Researcher: A tyrosine on one of the target's strands meets both a loop and a helix of the starting binder, a 93-residue minibinder. The target is a phorbol-ester/DAG-type domain-containing protein from Pentapetalae.

Target: MRYSEISHYSHPQHKLKLELAQLPFKCDGCNEIGIGSCYKCGLCDYDLHMHCAVPTSSIYHPFYPKCSFVFMSRPPGNIPRYCNACERPVTGFLYHCNSCGFDLHPCCAKLPTVLDDGSGILYLYRKVSVSVSVPHLFIKSKYDLCQLIECVDDEFR

Starting binder: KKDITFWVDSRTKDEKKAEEAFKKMLEFKEKLSKIKDDEEIKKYVIEFLLKNPDVKNGSTDVFQVHDEDTDEIILIIVKIDEKGNMTVNIYKF

Predicted complex (target, then binder):
Amino acid sequence: MRYSEISHYSHPQHKLKLELAQLPFKCDGCNEIGIGSCYKCGLCDYDLHMHCAVPTSSIYHPFYPKCSFVFMSRPPGNIPRYCNACERPVTGFLYHCNSCGFDLHPCCAKLPTVLDDGSGILYLYRKVSVSVSVPHLFIKSKYDLCQLIECVDDEFR
Amino acid sequence: KKDITFWVDSRTKDEKKAEEAFKKMLEFKEKLSKIKDDEEIKKYVIEFLLKNPDVKNGSTDVFQVHDEDTDEIILIIVKIDEKGNMTVNIYKF
Repeated sequence: MRYSEISHYSHPQHKLKLELAQLPFKCDGCNEIGIGSCYKCGLCDYDLHMHCAVPTSSIYHPFYPKCSFVFMSRPPGNIPRYCNACERPVTGFLYHCNSCGFDLHPCCAKLPTVLDDGSGILYLYRKVSVSVSVPHLFIKSKYDLCQLIECVDDEFR
Repeated sequence: KKDITFWVDSRTKDEKKAEEAFKKMLEFKEKLSKIKDDEEIKKYVIEFLLKNPDVKNGSTDVFQVHDEDTDEIILIIVKIDEKGNMTVNIYKF
């Protein structure tokens, strides 16, 4: 069930209201861009992805079958971490696997392996790089990885 | 530890074709990230989409690039109506 208004630990001073954002926003949880529905503070410039505001606490990803990813509000330790799916920095909310040491942005963790977008079937692929030192390599689709799940509303059909 | 890279989205099951499409997208976004003028960005994005046989009317395409000089994220949203008319909006974070 969707709640129209919530209290959230990351912004305890004000409630967040469920809104359809008119413009793209920066999620103050995971620091990645969001499109579509969000939980927004009416008094501050504070926005959360829906999946960041009310996350599934644990998730399996089929590309990482040995990992159990647990939602966390900030990366463990004080070292730079990068998303294993998109290679962009992980600086806020994330899914982390303690046993593997892998990290995923919340939007990346929730990507389906097969998606029917109405015009065709999209497949999520995994590539294991032997030696890659390019942390800003974008993983590309017709629909950007981090916004895909949030863009599933009437405007993007 | 191993470097792990996800490739998101391929409309083809052929791994070589998927890798070629991915490399073309990376090249496109690398060049796009260096364009500073918004109208030139729009023109370049439209030209890219017009050459892509998989583009369909009634769709939305989203591109995200990083401008390393300004440390900005540039988000480009292209809406294609049922007649093929493209509307391009650019947002910077």

Modeller: That is target Y125, whose strand pairs with the binder's first strand. Nothing here is assayed: the structures and all effects on binding are model predictions. Each mutant is compared with the parent, the best binder so far.

Researcher: If we swap in F6L and K29F, does the binder hold the target any differently?

Modeller: Yes, its predicted hold is far weaker. In the first strand, F6 rests against target H61, F63 and A85, whereas leucine finds no lasting partner. Helix position 29 trades target K140 for P24 and I33. The binder shifts, and its R11 loses a salt bridge to target D117. Either substitution could be responsible.

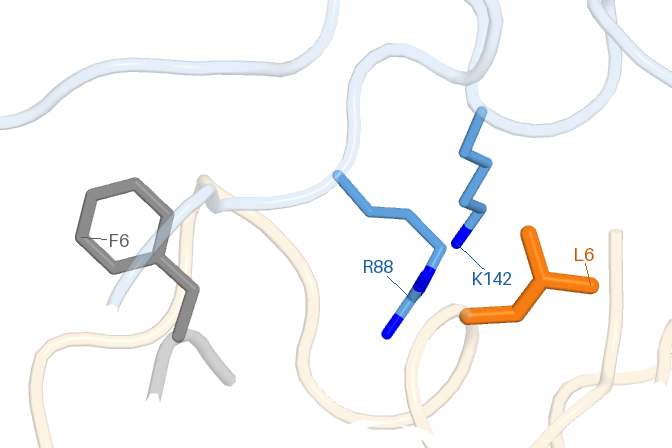
F6L near target R88 and K142, with the old binder overlaid on the new pose, the old side chain gray, the new orange and target residues blue. Each close-up shows one of several predicted models, with close polar atoms joined by dashes; only those that persist from model to model count as bonds in the text.

Researcher: Do K13R and Q64S strengthen binding?

Modeller: No, predicted binding stays about the same. Loop position 13 still touches target Y123 but loses its backbone hydrogen bond to Y125. In the second strand, Q64 only grazes the target, while serine hydrogen-bonds to target D144. Gain and loss may cancel, and the parent stays.

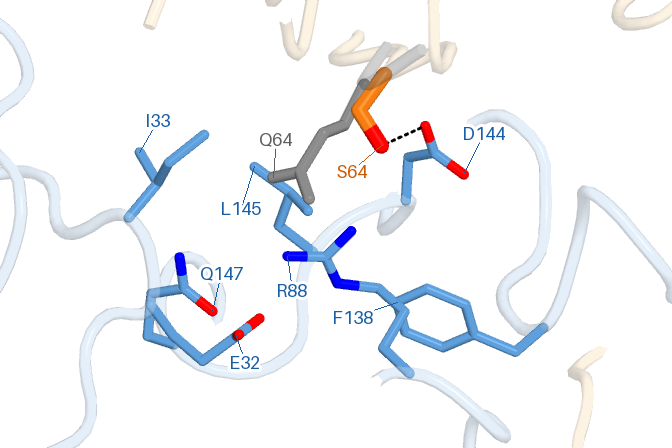
Q64S with target E32, I33, R88 and D144.

Researcher: Is the interaction likely to be reinforced by W7E and K56H?

Modeller: No, it is likely undermined. W7 pairs with target Y125 through the backbone and leans on K127. Glutamate, a poorer strand former, keeps neither contact. Loop position 56 moves from target S119 to K142 as the binder shifts. Disrupted strand pairing is a plausible cause.

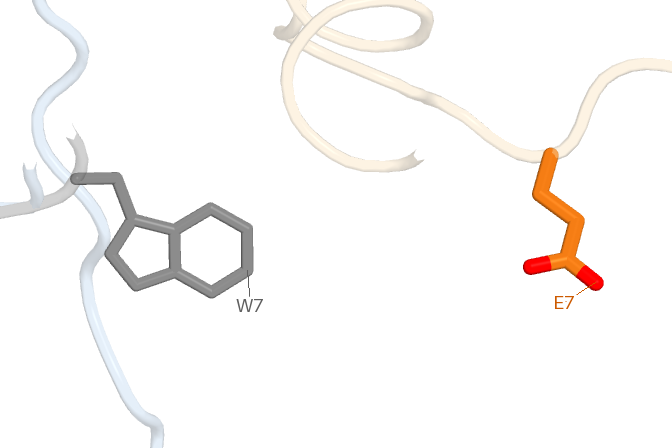
W7E, with the old binder overlaid on the new pose and no target residue close enough to draw.

Researcher: With E15A and E19F, does the hold change?

Modeller: Yes, it is predicted to loosen. In the first helix, E15 lies against target Y125 and E19 forms a salt bridge with K127. Alanine loses contact, and phenylalanine touches target V128 instead. The shifted binder gains a salt bridge from K2 to target E87, but its loop at 11 to 13 loses contacts.

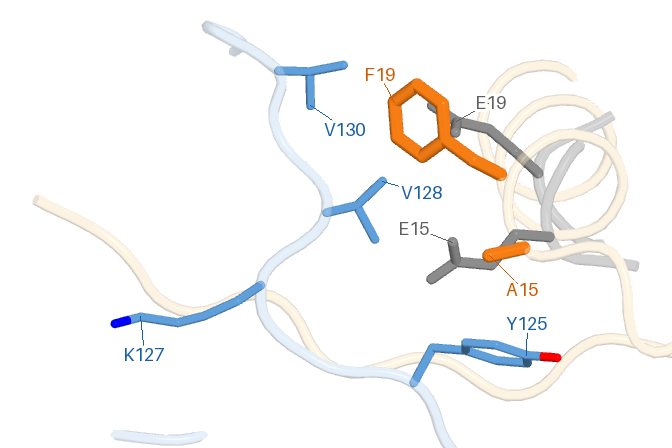
E15A and E19F with target Y125, K127 and V128.

Researcher: Do F6M and M25Q strengthen binding?

Modeller: No, predicted binding is far weaker, with no reliable placement of the binder. The parent's F6 meets target H61, F63 and A85, while helix residue M25 only brushes K140. Together with F6L, this suggests that the ring matters, though neither substitution appears alone.

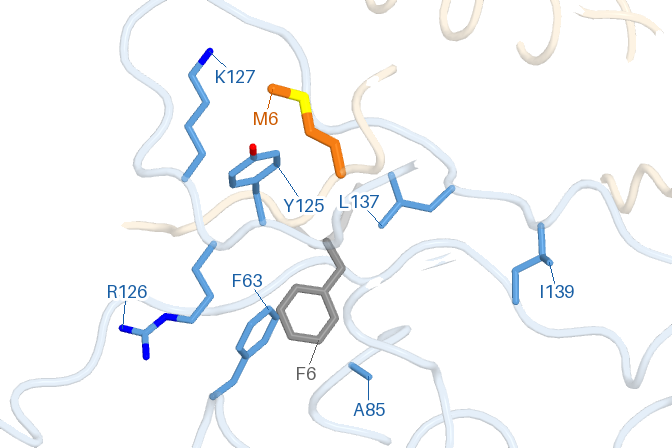
F6M with target F63, A85, Y125 and K127.

Researcher: Are V8I and V62I likely to reinforce the interaction?

Modeller: Yes, it is likely reinforced. V8 hardly reaches the target's strand, whereas isoleucine settles against Y125. In the second strand, position 62 exchanges a backbone hydrogen bond with target K142 for nonpolar contact with L145. Isoleucine keeps valine's strand-friendly branching and adds a carbon, which may improve the fit at either place. This mutant becomes the parent.

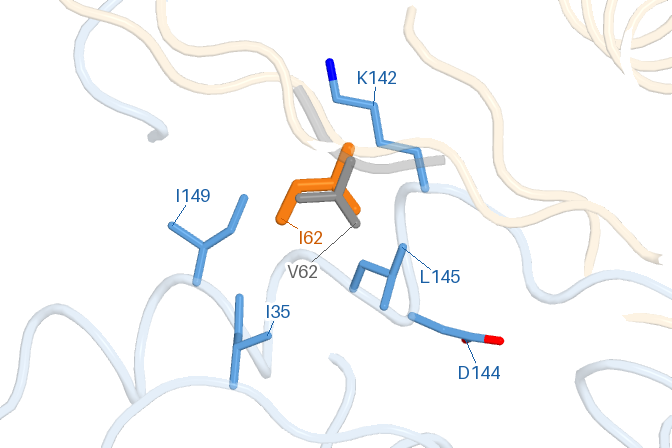
V62I with target I35, K142, D144 and L145.

Researcher: If we swap in D3N and F6A, is the hold any different?

Modeller: Yes, it weakens in the prediction. In this parent, D3 near the binder's N-terminus forms a salt bridge with target R126, and F6 now pairs with Y125 and touches K127. Neutral asparagine gives up the bridge and meets target F156. Alanine pairs with K127 instead as the binder shifts. Losing the charge or the ring could explain it.

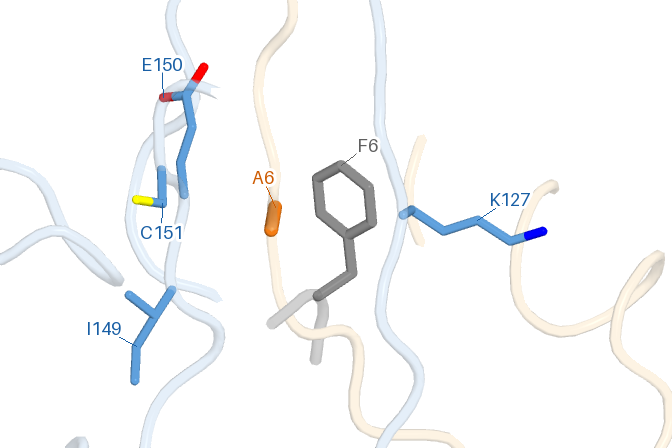
F6A near target K127 and I149, with the old binder overlaid on the new pose.

Researcher: Do R11F and D14Q strengthen binding?

Modeller: No, modelled binding gets much weaker. Loop residue R11 forms a salt bridge with target D117, hydrogen-bonds to S119 and G120, and lies along L122. Phenylalanine cannot supply those polar bonds and finds no stable contact. Position 14 skims target Y125 either way, so losing arginine seems the likelier reason the binder slips.

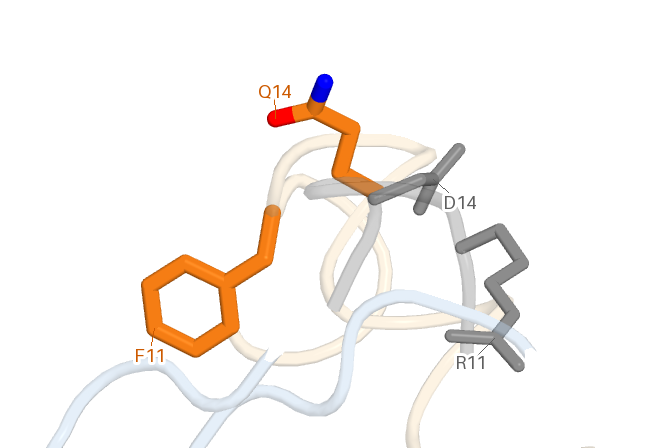
R11F and D14Q, with the old binder overlaid on the new pose and no target residue close enough to draw.

Researcher: Is the interaction likely to be reinforced by T5H and V65L?

Modeller: No, it is likely undermined. First-strand T5 touches target F63 and A85, and histidine adds Y64, R126 and F138. Second-strand position 65 has no consistent target contact before or after. The contacts don't explain the decline.

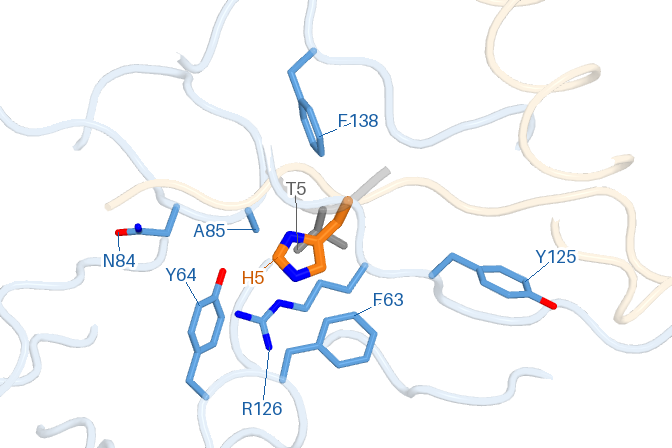
T5H with target F63, Y64, A85, R126 and F138.

Researcher: With I4K and D9E, does the binder hold on any differently?

Modeller: Yes, it is predicted to hold on better. Position 4, just before the first strand, stays against target E87, an acidic neighbour that may suit lysine, and its backbone partner changes from K127 to S129. The longer glutamate at 9 keeps target L122 and reaches Y143. Binder E15 gains a salt bridge with target K127, though R11 loses its bond to S119. Both substitutions carry forward, with neither singled out.

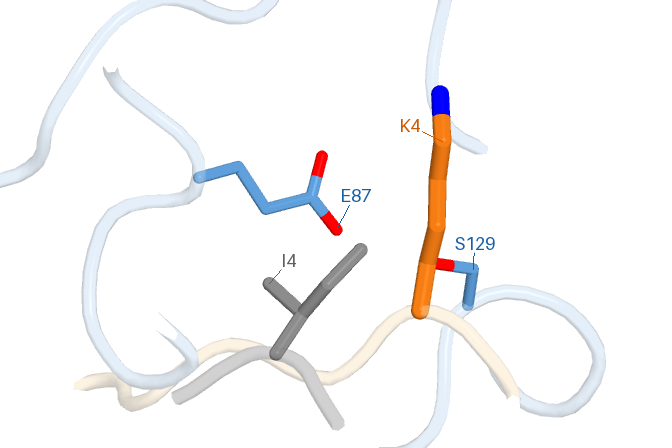
I4K near target E87 and S129, with the old binder overlaid on the new pose.

Researcher: Do K13E and F93V strengthen binding?

Modeller: No, predicted binding falls sharply, and no dependable complex emerges. In the parent, K13 lies on target Y123 and bonds to Y125 through its backbone, while F93 ends the last strand against P24, F25, K26 and I33. The charge reversal or the smaller side chain could be responsible.

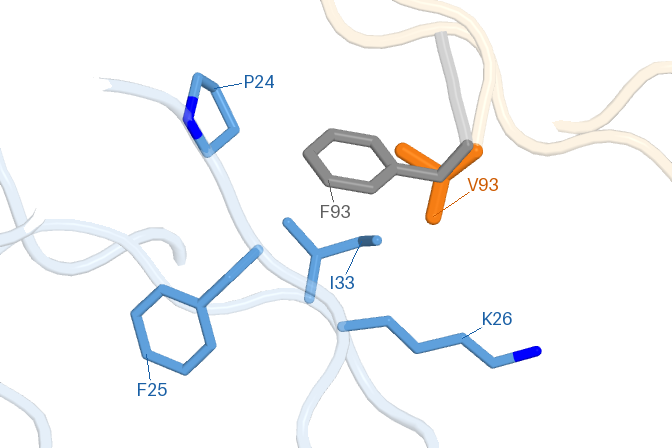
F93V with target P24, F25, K26 and I33.

Researcher: Are L75E and F93I likely to reinforce the interaction?

Modeller: No, it is likely undermined severely. Third-strand L75 touches target P24, I33 and L145, and glutamate keeps only I33. Isoleucine at 93 loses target F25, and the binder shifts. A charge on this largely nonpolar patch is probably costly, and the missing ring may add to that.

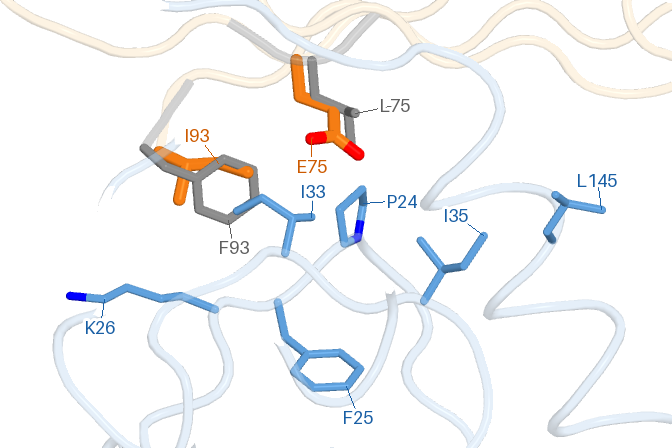
L75E and F93I with target P24, F25, I33 and L145.

Researcher: If we swap in E15Y and F93T, does the hold change?

Modeller: Yes, the predicted hold is far weaker. Tyrosine at 15 still touches target Y125 but cannot form the salt bridge with K127. Threonine at 93 only grazes target I33, which binder L75 loses as the pose moves. Every mutant replacing F93 fares much worse, which points to its ring, although each carries another substitution.

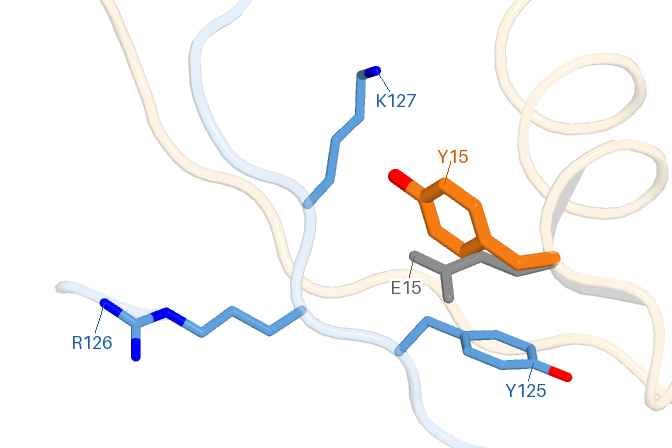
E15Y with target Y125, R126 and K127.

Researcher: Do I8M and E19K strengthen binding?

Modeller: No, computed binding gets weaker. I8 now pairs with target Y125 and leans on K127, and methionine keeps only the pairing. Lysine at 19 loses the salt bridge to K127, and binder E15 loses its own. Repulsion between the lysines may contribute.

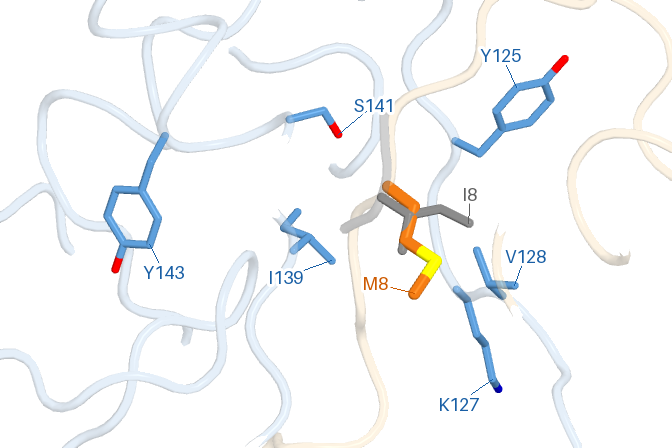
I8M with target Y125, K127 and V128.

Researcher: Is the interaction likely to be reinforced by R11E and I73T?

Modeller: No, it is likely undermined. Glutamate at 11 touches target K142, where arginine faces a like charge, but gives up D117 and L122. In the third strand, threonine hardly reaches target I33, which I73 rests against. The binder shifts. As with R11F, the D117 salt bridge appears worth keeping.

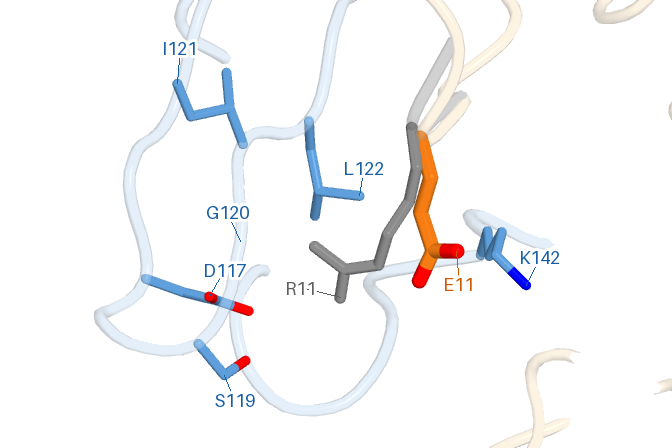
R11E with target D117, L122 and K142.

Researcher: With I8F and Q64F, is the hold any different?

Modeller: Yes, it is expected to loosen. Phenylalanine at 8 keeps the backbone pairing and touches target Y125 and K127, while position 64 goes from glancing contacts to resting on target I33. Yet binder E15 loses its salt bridge to K127, and E19 no longer lies against that lysine. The ring at 8 may crowd them out.

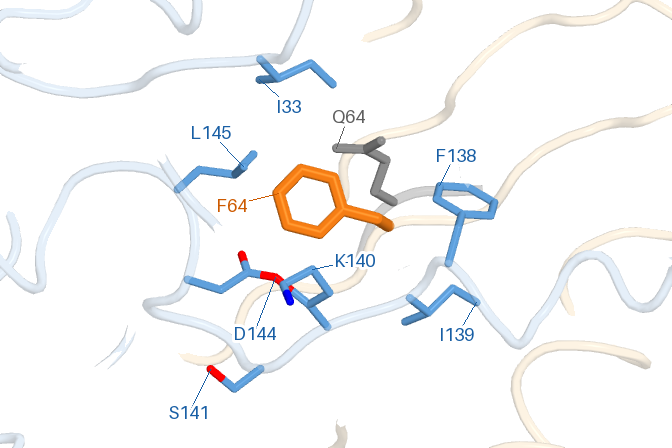
Q64F with target I33, F138, D144 and L145.

Researcher: Which design is best overall, and what does this target want?

Modeller: The best carries I4K, V8I, D9E and V62I. It is predicted to bind better than the start, with a confidently modelled interface.

Final binder: KKDKTFWIESRTKDEKKAEEAFKKMLEFKEKLSKIKDDEEIKKYVIEFLLKNPDVKNGSTDIFQVHDEDTDEIILIIVKIDEKGNMTVNIYKF

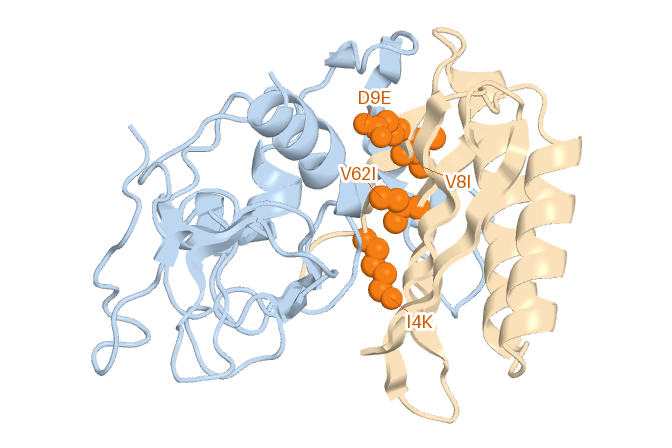
The whole final complex, with the target pale blue, the binder pale orange and side chains that differ from the start as orange spheres.

Modeller: The predictions favor backbone pairing of binder K4, F6, I8 and S10 with target S129, K127, Y125 and Y123. Along that strand they favor aromatics at 6 and 7, with W7 now nestled among target H61, F63, Y64, L104 and L124, and isoleucine at 8. Around it, they favor arginine at 11 for target D117 and glutamates at 15 and 19 for K127. Lysine at 4 beside target E87 and glutamate at 9 beside Y143 are favored as a pair.

On the other patch, they favor nonpolar binder residues at 62, 73 and 75 against target P24, I33 and L145, with Y91 beside L23 and phenylalanine at 93. Since every substitution comes paired, these preferences are inferences. They argue against removing the rings at 6, 7 or 93, making 73 or 75 polar, reversing the charge at 11 or 19, and adding bulk merely to touch more of the target.